# Mutating an antibody Fv against a DUF5666 domain

The binder covered a patch of β-strands and adjoining loops on a DUF5666 domain-containing protein from the Asgard group, a surface that mixed charged and hydrophobic side chains. Structures and outcomes came from a prediction model rather than from measurement, so every effect on binding is at best a plausible estimate.

Target: MKKFRGSITATKLSDLAEDDVQFGFITIKSDTDEKALEVKVDNYTEYDSLEPGEYVEVEYETLGNTDVIVARKITHLSKE

Starting Fv: VH: QVQLQQSGAELMNPGASVKISCKSTGYKFKNYYMEWVKQRPGHGLEWMGEINPSNSNMNHNEKFKGKAIFTADASSNTAYMELSSLTSEDSAVYYCARNEFFEGLWLLYWGQGTLVTVSA VL: DVLMTQTPLSLPVSLGDQASISCRSSQTFLYINISKYLEWYLQKPGQSPKLLIYKVSNRYSGVPDRVSGSGSGTDFTLKISRVEAEDLGVYYCFQMRVAFSTFGGGTKLEIK

A model of the two together, with the target as the first chain:
């Protein structure tokens, strides 16, 4: 399981008919270098909220032998 | 069958505003982003921006921020784009297109286009 | 701030020729996973654009085997191995990202 830390800068999310499930993609930009992660969010992704500006650590993996990157856990962090 | 039906051609005076509609049938309107694309005569395609019909969140090409406003009406399954302060640079065909979203990030279904002509 | 530079702008061919169209991205961040989303569209006069290739190299249903896409990172290519009349029109590369998307400038494939 790989980890990436940064701020959520963009979202492209759809609310599914079941009220508390979001599906789509987010961008996290590192605050220490010029790297960014674009990652899929699905109904197996653990998170509290996905709002631009939130500082997070994303645990992610590649699905099987595909090139699809999916978030498994998104943890909100204090910058302190 | 997924269909995107756009409103008809518009002839507009400079400085006016115009609102283009894109009516959706054959799918769950709120589940997909709607994309807007500009094509001036003799020019290529330009991505203008997008809207999430479920919460009205928008992303814009910076070039069109302040020029174009996107809205969505779930009760009529219709997305709208409003262009303000029209100039001759706004004379173009405008397309709506559905982001395939669940399959990935590409545009399979397109409206037929709406011609906007701004008189000189 | 991504630009998609597409070359050539005009590509005159004879029927049966091979055609090759290039698309290059000017990425400003090192993105993990973004390069997997590059599409090719064909637009014929008076029509809406039609999807040909998605995710760099996958042909959409009904697209003939003579049309292929390839590339990685910032450099992408569309090839047509034997141009037929139905292949004529304007080709666009396209990259959709989370918060913004960009078309290439277009390549008109036309008869000499």

Residues are numbered sequentially along each chain, not by an antibody scheme. Each variant was built on and compared with the incumbent, the best design so far.

## Variant 1: VH F101L

VH F101L came out level with the starting design in the prediction. In CDR-H3, leucine kept phenylalanine's contacts with target K12, L13, S14 and G24, and traded target F23 for F25. An aromatic ring seemed unnecessary here, but the start remained the incumbent.

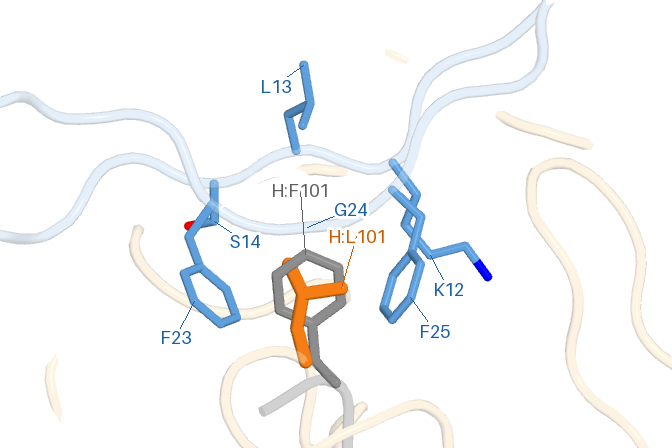
VH F101L is shown with the old side chain in gray, the new one in orange, and target residues including K12, F23 and F25 in blue. The close-ups each come from a single predicted structure, whose polar contacts are dashed; the discussion ignores those that don't recur across predictions.

## Variant 2: VL Y31F

The calculation was indifferent to VL Y31F, which was not kept. This CDR-L1 ring still lay against target A36 and E38 and now also reached T27, suggesting that the hydroxyl contributed little.

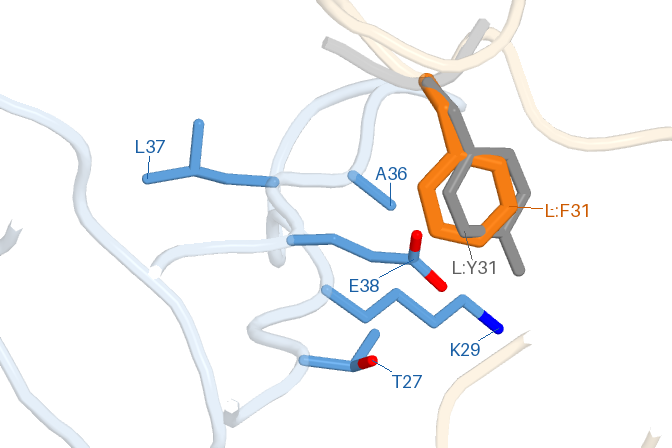
VL Y31F is shown beside target T27, A36 and E38.

## Variant 3: VH K30I/N31T/L105M and VL V98R

VH K30I/N31T/L105M with VL V98R was strongly disfavored by the calculation, and the complex could not be placed reliably. Previously, VH K30 and N31 had sat by target S14, VH L105 had rested on target F25, and VL V98 had nestled among target A10, T11, K12, F25, I26 and E38. A long, charged arginine might fit that niche poorly, but no single mutation could be blamed.

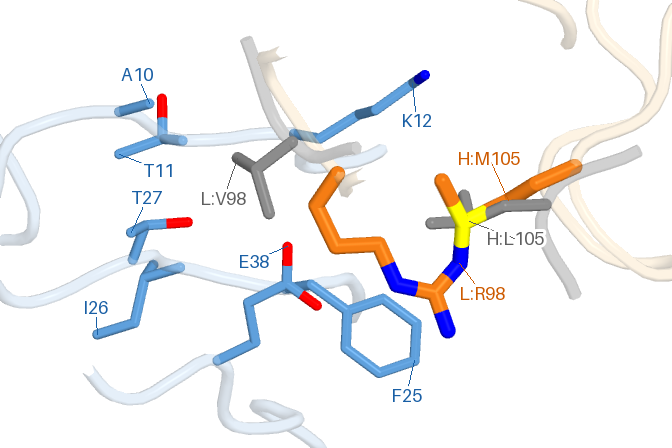
VL V98R and VH L105M appear with target K12, F25, I26 and E38.

## Variant 4: VH L105R and VL I32E

VH L105R with VL I32E tied with the incumbent in the prediction and was set aside. The arginine exchanged packing on target F25 for a salt bridge to E38. The glutamate hydrogen-bonded to target Y60 and stayed against L37, but lost isoleucine's contact with target F4 and its backbone bonds to A36 and E38. Gains and losses may have cancelled.

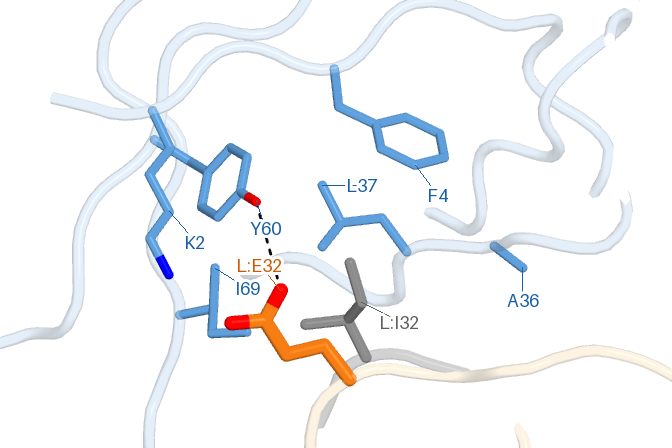
VL I32E is drawn among target F4, L37 and Y60.

## Variant 5: VH Y33W/F101L

VH Y33W/F101L was expected to bind about as well as the incumbent, which stayed. In CDR-H1, tryptophan reproduced tyrosine's packing on target K12 and L13 and its hydrogen bond to the L13 backbone, plausibly because both are aromatic donors. VH L101 touched only target K12 and F23.

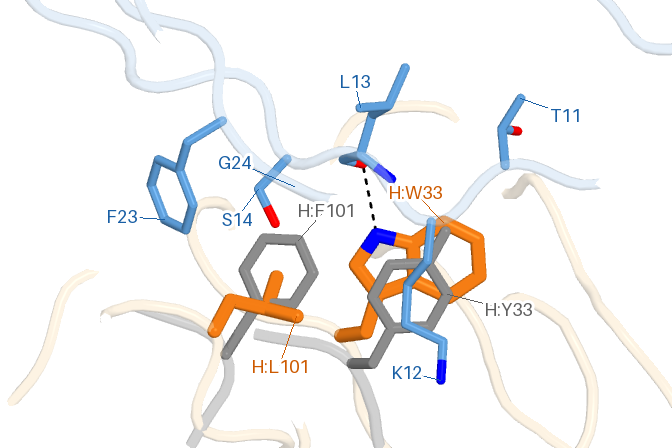
VH Y33W/F101L is shown near target K12, L13 and F23.

## Variant 6: VH Y33F and VL Y31F

VH Y33F with VL Y31F left the prediction essentially unchanged and was not retained. Both rings kept their packing partners, although VH F33 could no longer hydrogen-bond to the backbone of target L13. That bond appeared dispensable.

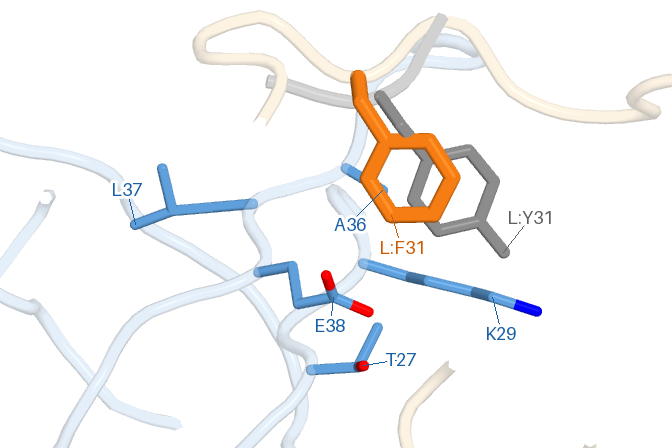
VL Y31F appears alongside target A36, L37 and E38.

## Variant 7: VH Y33F and VL V98E

VH Y33F with VL V98E came out behind in the prediction. VH F33 held onto target K12 but lost L13. In CDR-L3, glutamate left valine's niche, lying instead against target T27 and forming a salt bridge with K29. Because Y33F had been tolerated in variant 6, the lost valine packing was the likelier cause.

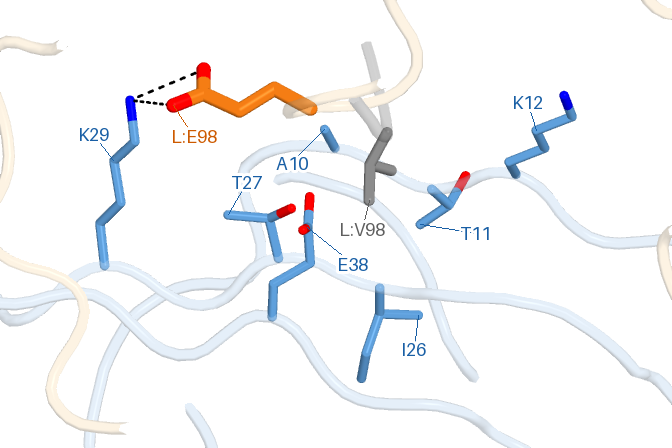
VL V98E is drawn with target I26, T27, K29 and E38.

## Variant 8: VH F102L and VL F29L

VH F102L with VL F29L was expected to be a much weaker binder. VH F102 had leaned on target L16 and F23, and VL F29 on target K29 and E34. Smaller side chains may have covered these patches less well, but with no trustworthy arrangement of the complex, the cause stayed unresolved.

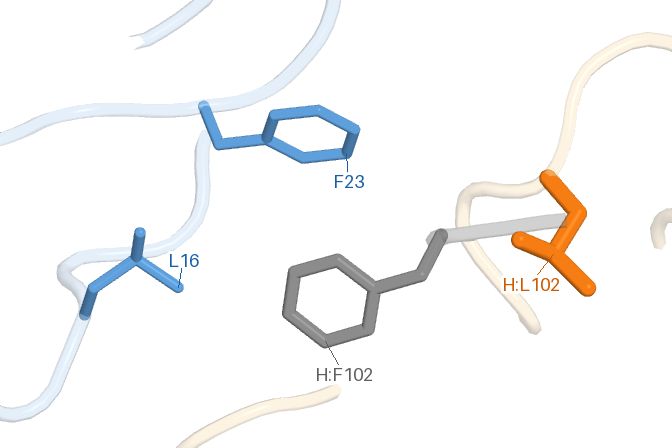
VH F102L is shown by target L16 and F23, with the variant laid onto the earlier design's pose.

## Variant 9: VH E50W

The calculation disfavored VH E50W. The CDR-H2 glutamate had formed a salt bridge with target K12, whereas tryptophan merely lay against it. VH E35 picked up a bridge to that lysine, while VH F102 lost target L16. The replacement bridge apparently did not make up for removing the acid at VH 50.

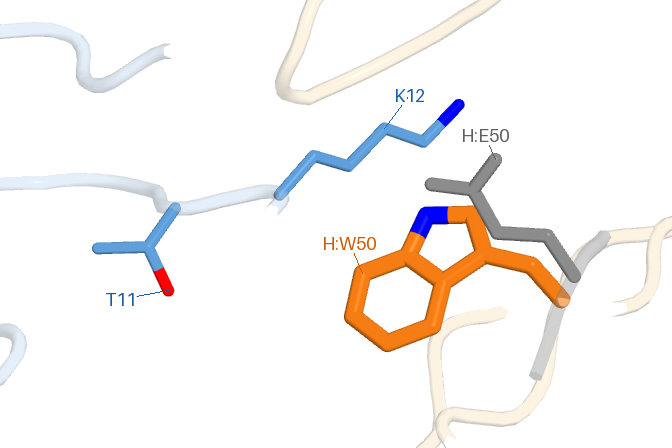
VH E50W appears next to target T11 and K12.

## Variant 10: VH Y33W/S54G/F101L and VL F29H

VH Y33W/S54G/F101L with VL F29H came out ahead in the prediction and became the incumbent. VH W33 preserved tyrosine's contacts, VH L101 settled on target F23, G24 and F25, and neither VH G54 nor VL H29 touched the target consistently. VH E35 gained a salt bridge to target K12, this time with VH E50 still present, which may have helped. Since Y33W/F101L alone had been neutral, S54G, F29H or their combination with that pair presumably mattered.

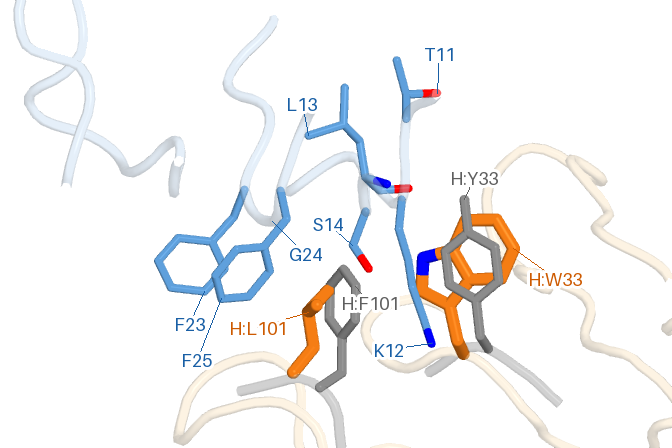
VH Y33W/F101L is drawn with target K12, L13, F23 and F25.

## Variant 11: VH L105R

VH L105R was favored by the calculation and carried forward. Leucine's packing on target F25 gave way to a salt bridge with target E38, and the binder shifted. VH N57 and N59 gained hydrogen bonds to the backbone of target L13 and T11, respectively, while VH N31, W33 and N52 lost earlier bonds. A positive charge seemed to suit this spot. In variant 4, VL I32E or the different background may have masked the benefit.

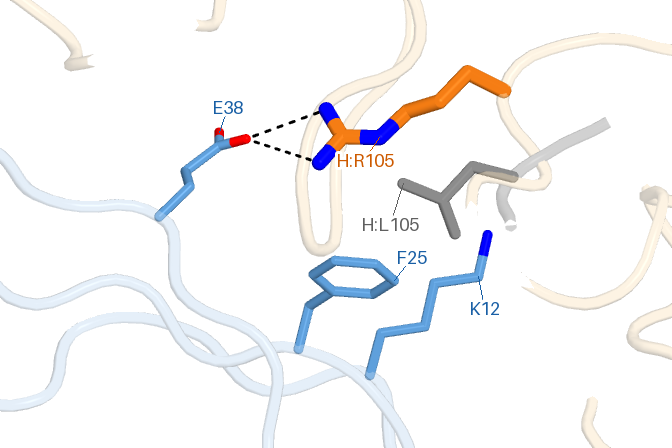
VH L105R is shown with target K12, F25 and E38.

## Variant 12: VH W33Q/N99Y and VL N33Y/M96L

VH W33Q/N99Y with VL N33Y/M96L fell far behind in the prediction. VH Q33 kept target K12 but lost L13 and S14, VH Y99 pressed against K12, and VL L96 only grazed it, as methionine had. VL Y33 stayed on target I69 but lacked asparagine's bond to the D67 backbone. The binder shifted, and VH N55 lost its bonds to target L13 and D15. These losses plausibly added up, though their shares could not be separated.

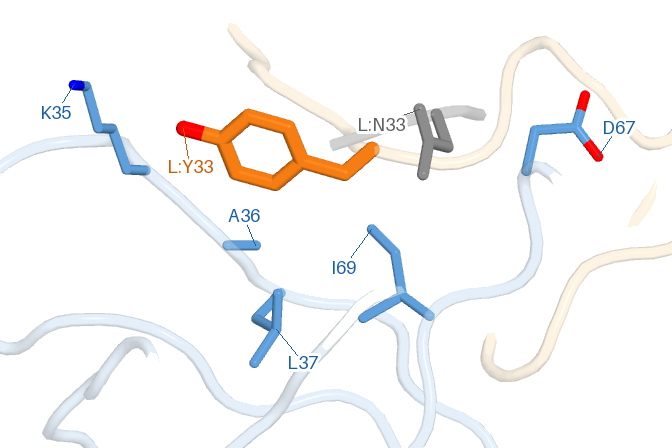
VL N33Y appears among target L37, D67 and I69.

## Variant 13: VH N55Y and VL T28R/H29F/A99K

The calculation heavily disfavored VH N55Y with VL T28R/H29F/A99K. VH Y55 still touched target D15 but lost asparagine's hydrogen bonds to it and to the L13 backbone. VL H29 had by then come to rest on target K29, E34 and A36, whereas phenylalanine only brushed E34. VL R28 made no lasting contact, and VL K99 met target A10. The broken CDR-H2 bonds were one plausible cause among several.

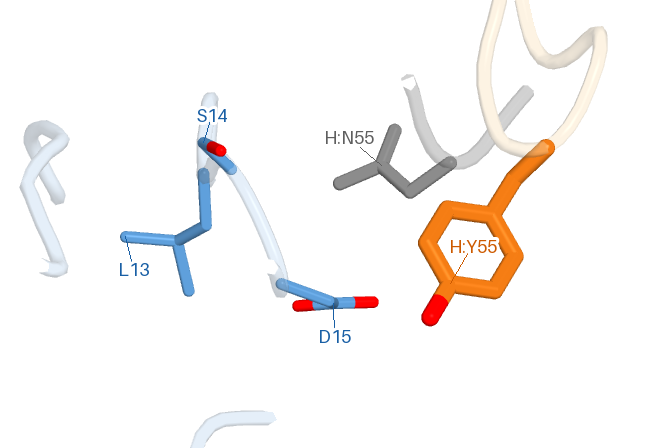
VH N55Y is shown beside target L13, S14 and D15.

## Variant 14: VH G104F and VL I34A

VH G104F with VL I34A was expected to be a stronger binder and became the incumbent. Neither new side chain contacted the target steadily, and VL I34 had only skimmed target E38, so direct contacts did not explain the gain. Nearby, VH F102 and E103 moved onto target F25, and VH E103 formed a salt bridge with target K40, suggesting an indirect reshaping of CDR-H3.

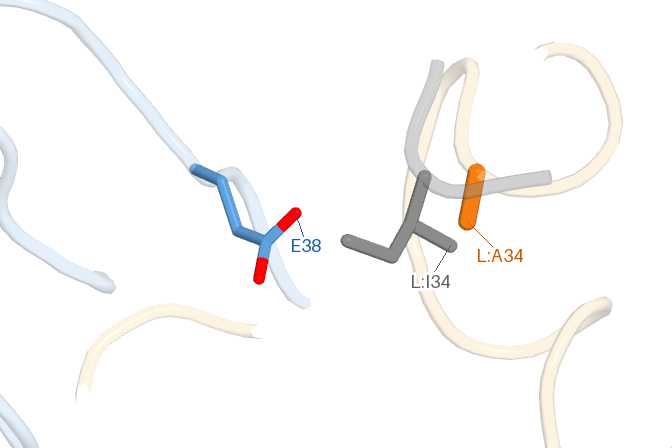
VL I34A is drawn near target E38.

## Variant 15: VL Y37F/M96N

VL Y37F/M96N trailed the incumbent in the prediction. VL position 37 went from glancing contact with target D67 and V68 to packing on F25, while VL position 96 went from brushing target K12 to brushing E38. VH E103 lost target F25, but other contacts were gained, leaving no clear explanation.

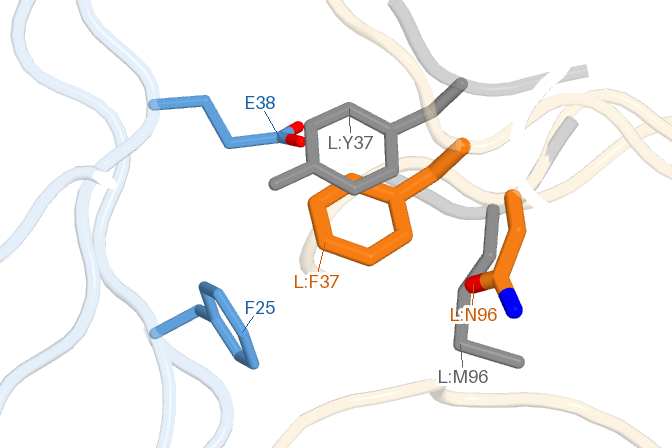
VL Y37F/M96N appears with target F25 and E38, with the old binder laid onto the new pose.

## Variant 16: VL L30Y/V98R

VL L30Y/V98R was predicted to bind far more weakly. VL Y30 kept leucine's contacts with target E34 and A36. VL R98 retained a backbone hydrogen bond to target E38 but lost all of valine's packing, and VH F102 and E103 came off target F25. As in variants 3 and 7, a larger, charged residue at VL 98 was the leading suspect, although it was never tested alone.

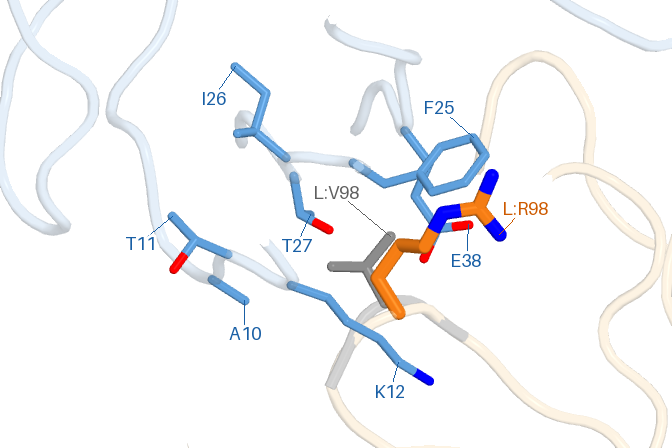
VL V98R is shown among target A10, K12, F25, I26 and E38.

## The final design: VH Y33W/S54G/F101L/G104F/L105R and VL F29H/I34A

Variant 14 was the best overall, carrying the mutations of variants 10 and 11 along with its own. It came out far ahead of the start in the prediction, with a confidently modelled interface.

Final Fv: VH: QVQLQQSGAELMNPGASVKISCKSTGYKFKNYWMEWVKQRPGHGLEWMGEINPGNSNMNHNEKFKGKAIFTADASSNTAYMELSSLTSEDSAVYYCARNELFEFRWLLYWGQGTLVTVSA VL: DVLMTQTPLSLPVSLGDQASISCRSSQTHLYINASKYLEWYLQKPGQSPKLLIYKVSNRYSGVPDRVSGSGSGTDFTLKISRVEAEDLGVYYCFQMRVAFSTFGGGTKLEIK

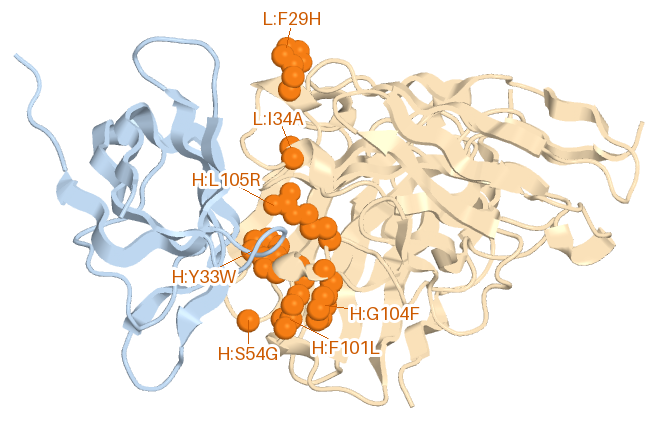
The whole final complex is shown with the target in pale blue, the binder in pale orange, and side chains that differ from the start as orange spheres.

## What this target wants from a binder

The predictions favored matching the target's charges: acids at VH 35 and 50 around target K12, arginine at VH 105 opposite target E38, and glutamate at VH 103 opposite target K40. VL K55, never varied, also paired with target D67. Along target T11 to D15, the preferred design combined an aromatic ring at VH 33 with hydrogen-bonding asparagines at VH 52, 55, 57 and 59.

For packing, the calculation favored a compact hydrophobic residue at VL 98, with VH F102 on target F25 and VL I32 on target F4 and L37. The CDR-L1 backbone at VL 30 and 32 bonded to the backbone of target A36. Leucine served at VH 101, and the tyrosine hydroxyls at VH 33 and VL 31 seemed optional.

The predictions argued most directly against replacing the acid at VH 50 with tryptophan, and repeatedly against charge at VL 98. They also cautioned against a bulky ring at VH 55 and against removing the rings at VH 33 or 102. Apart from VH 50, these warnings rested on variants with several mutations.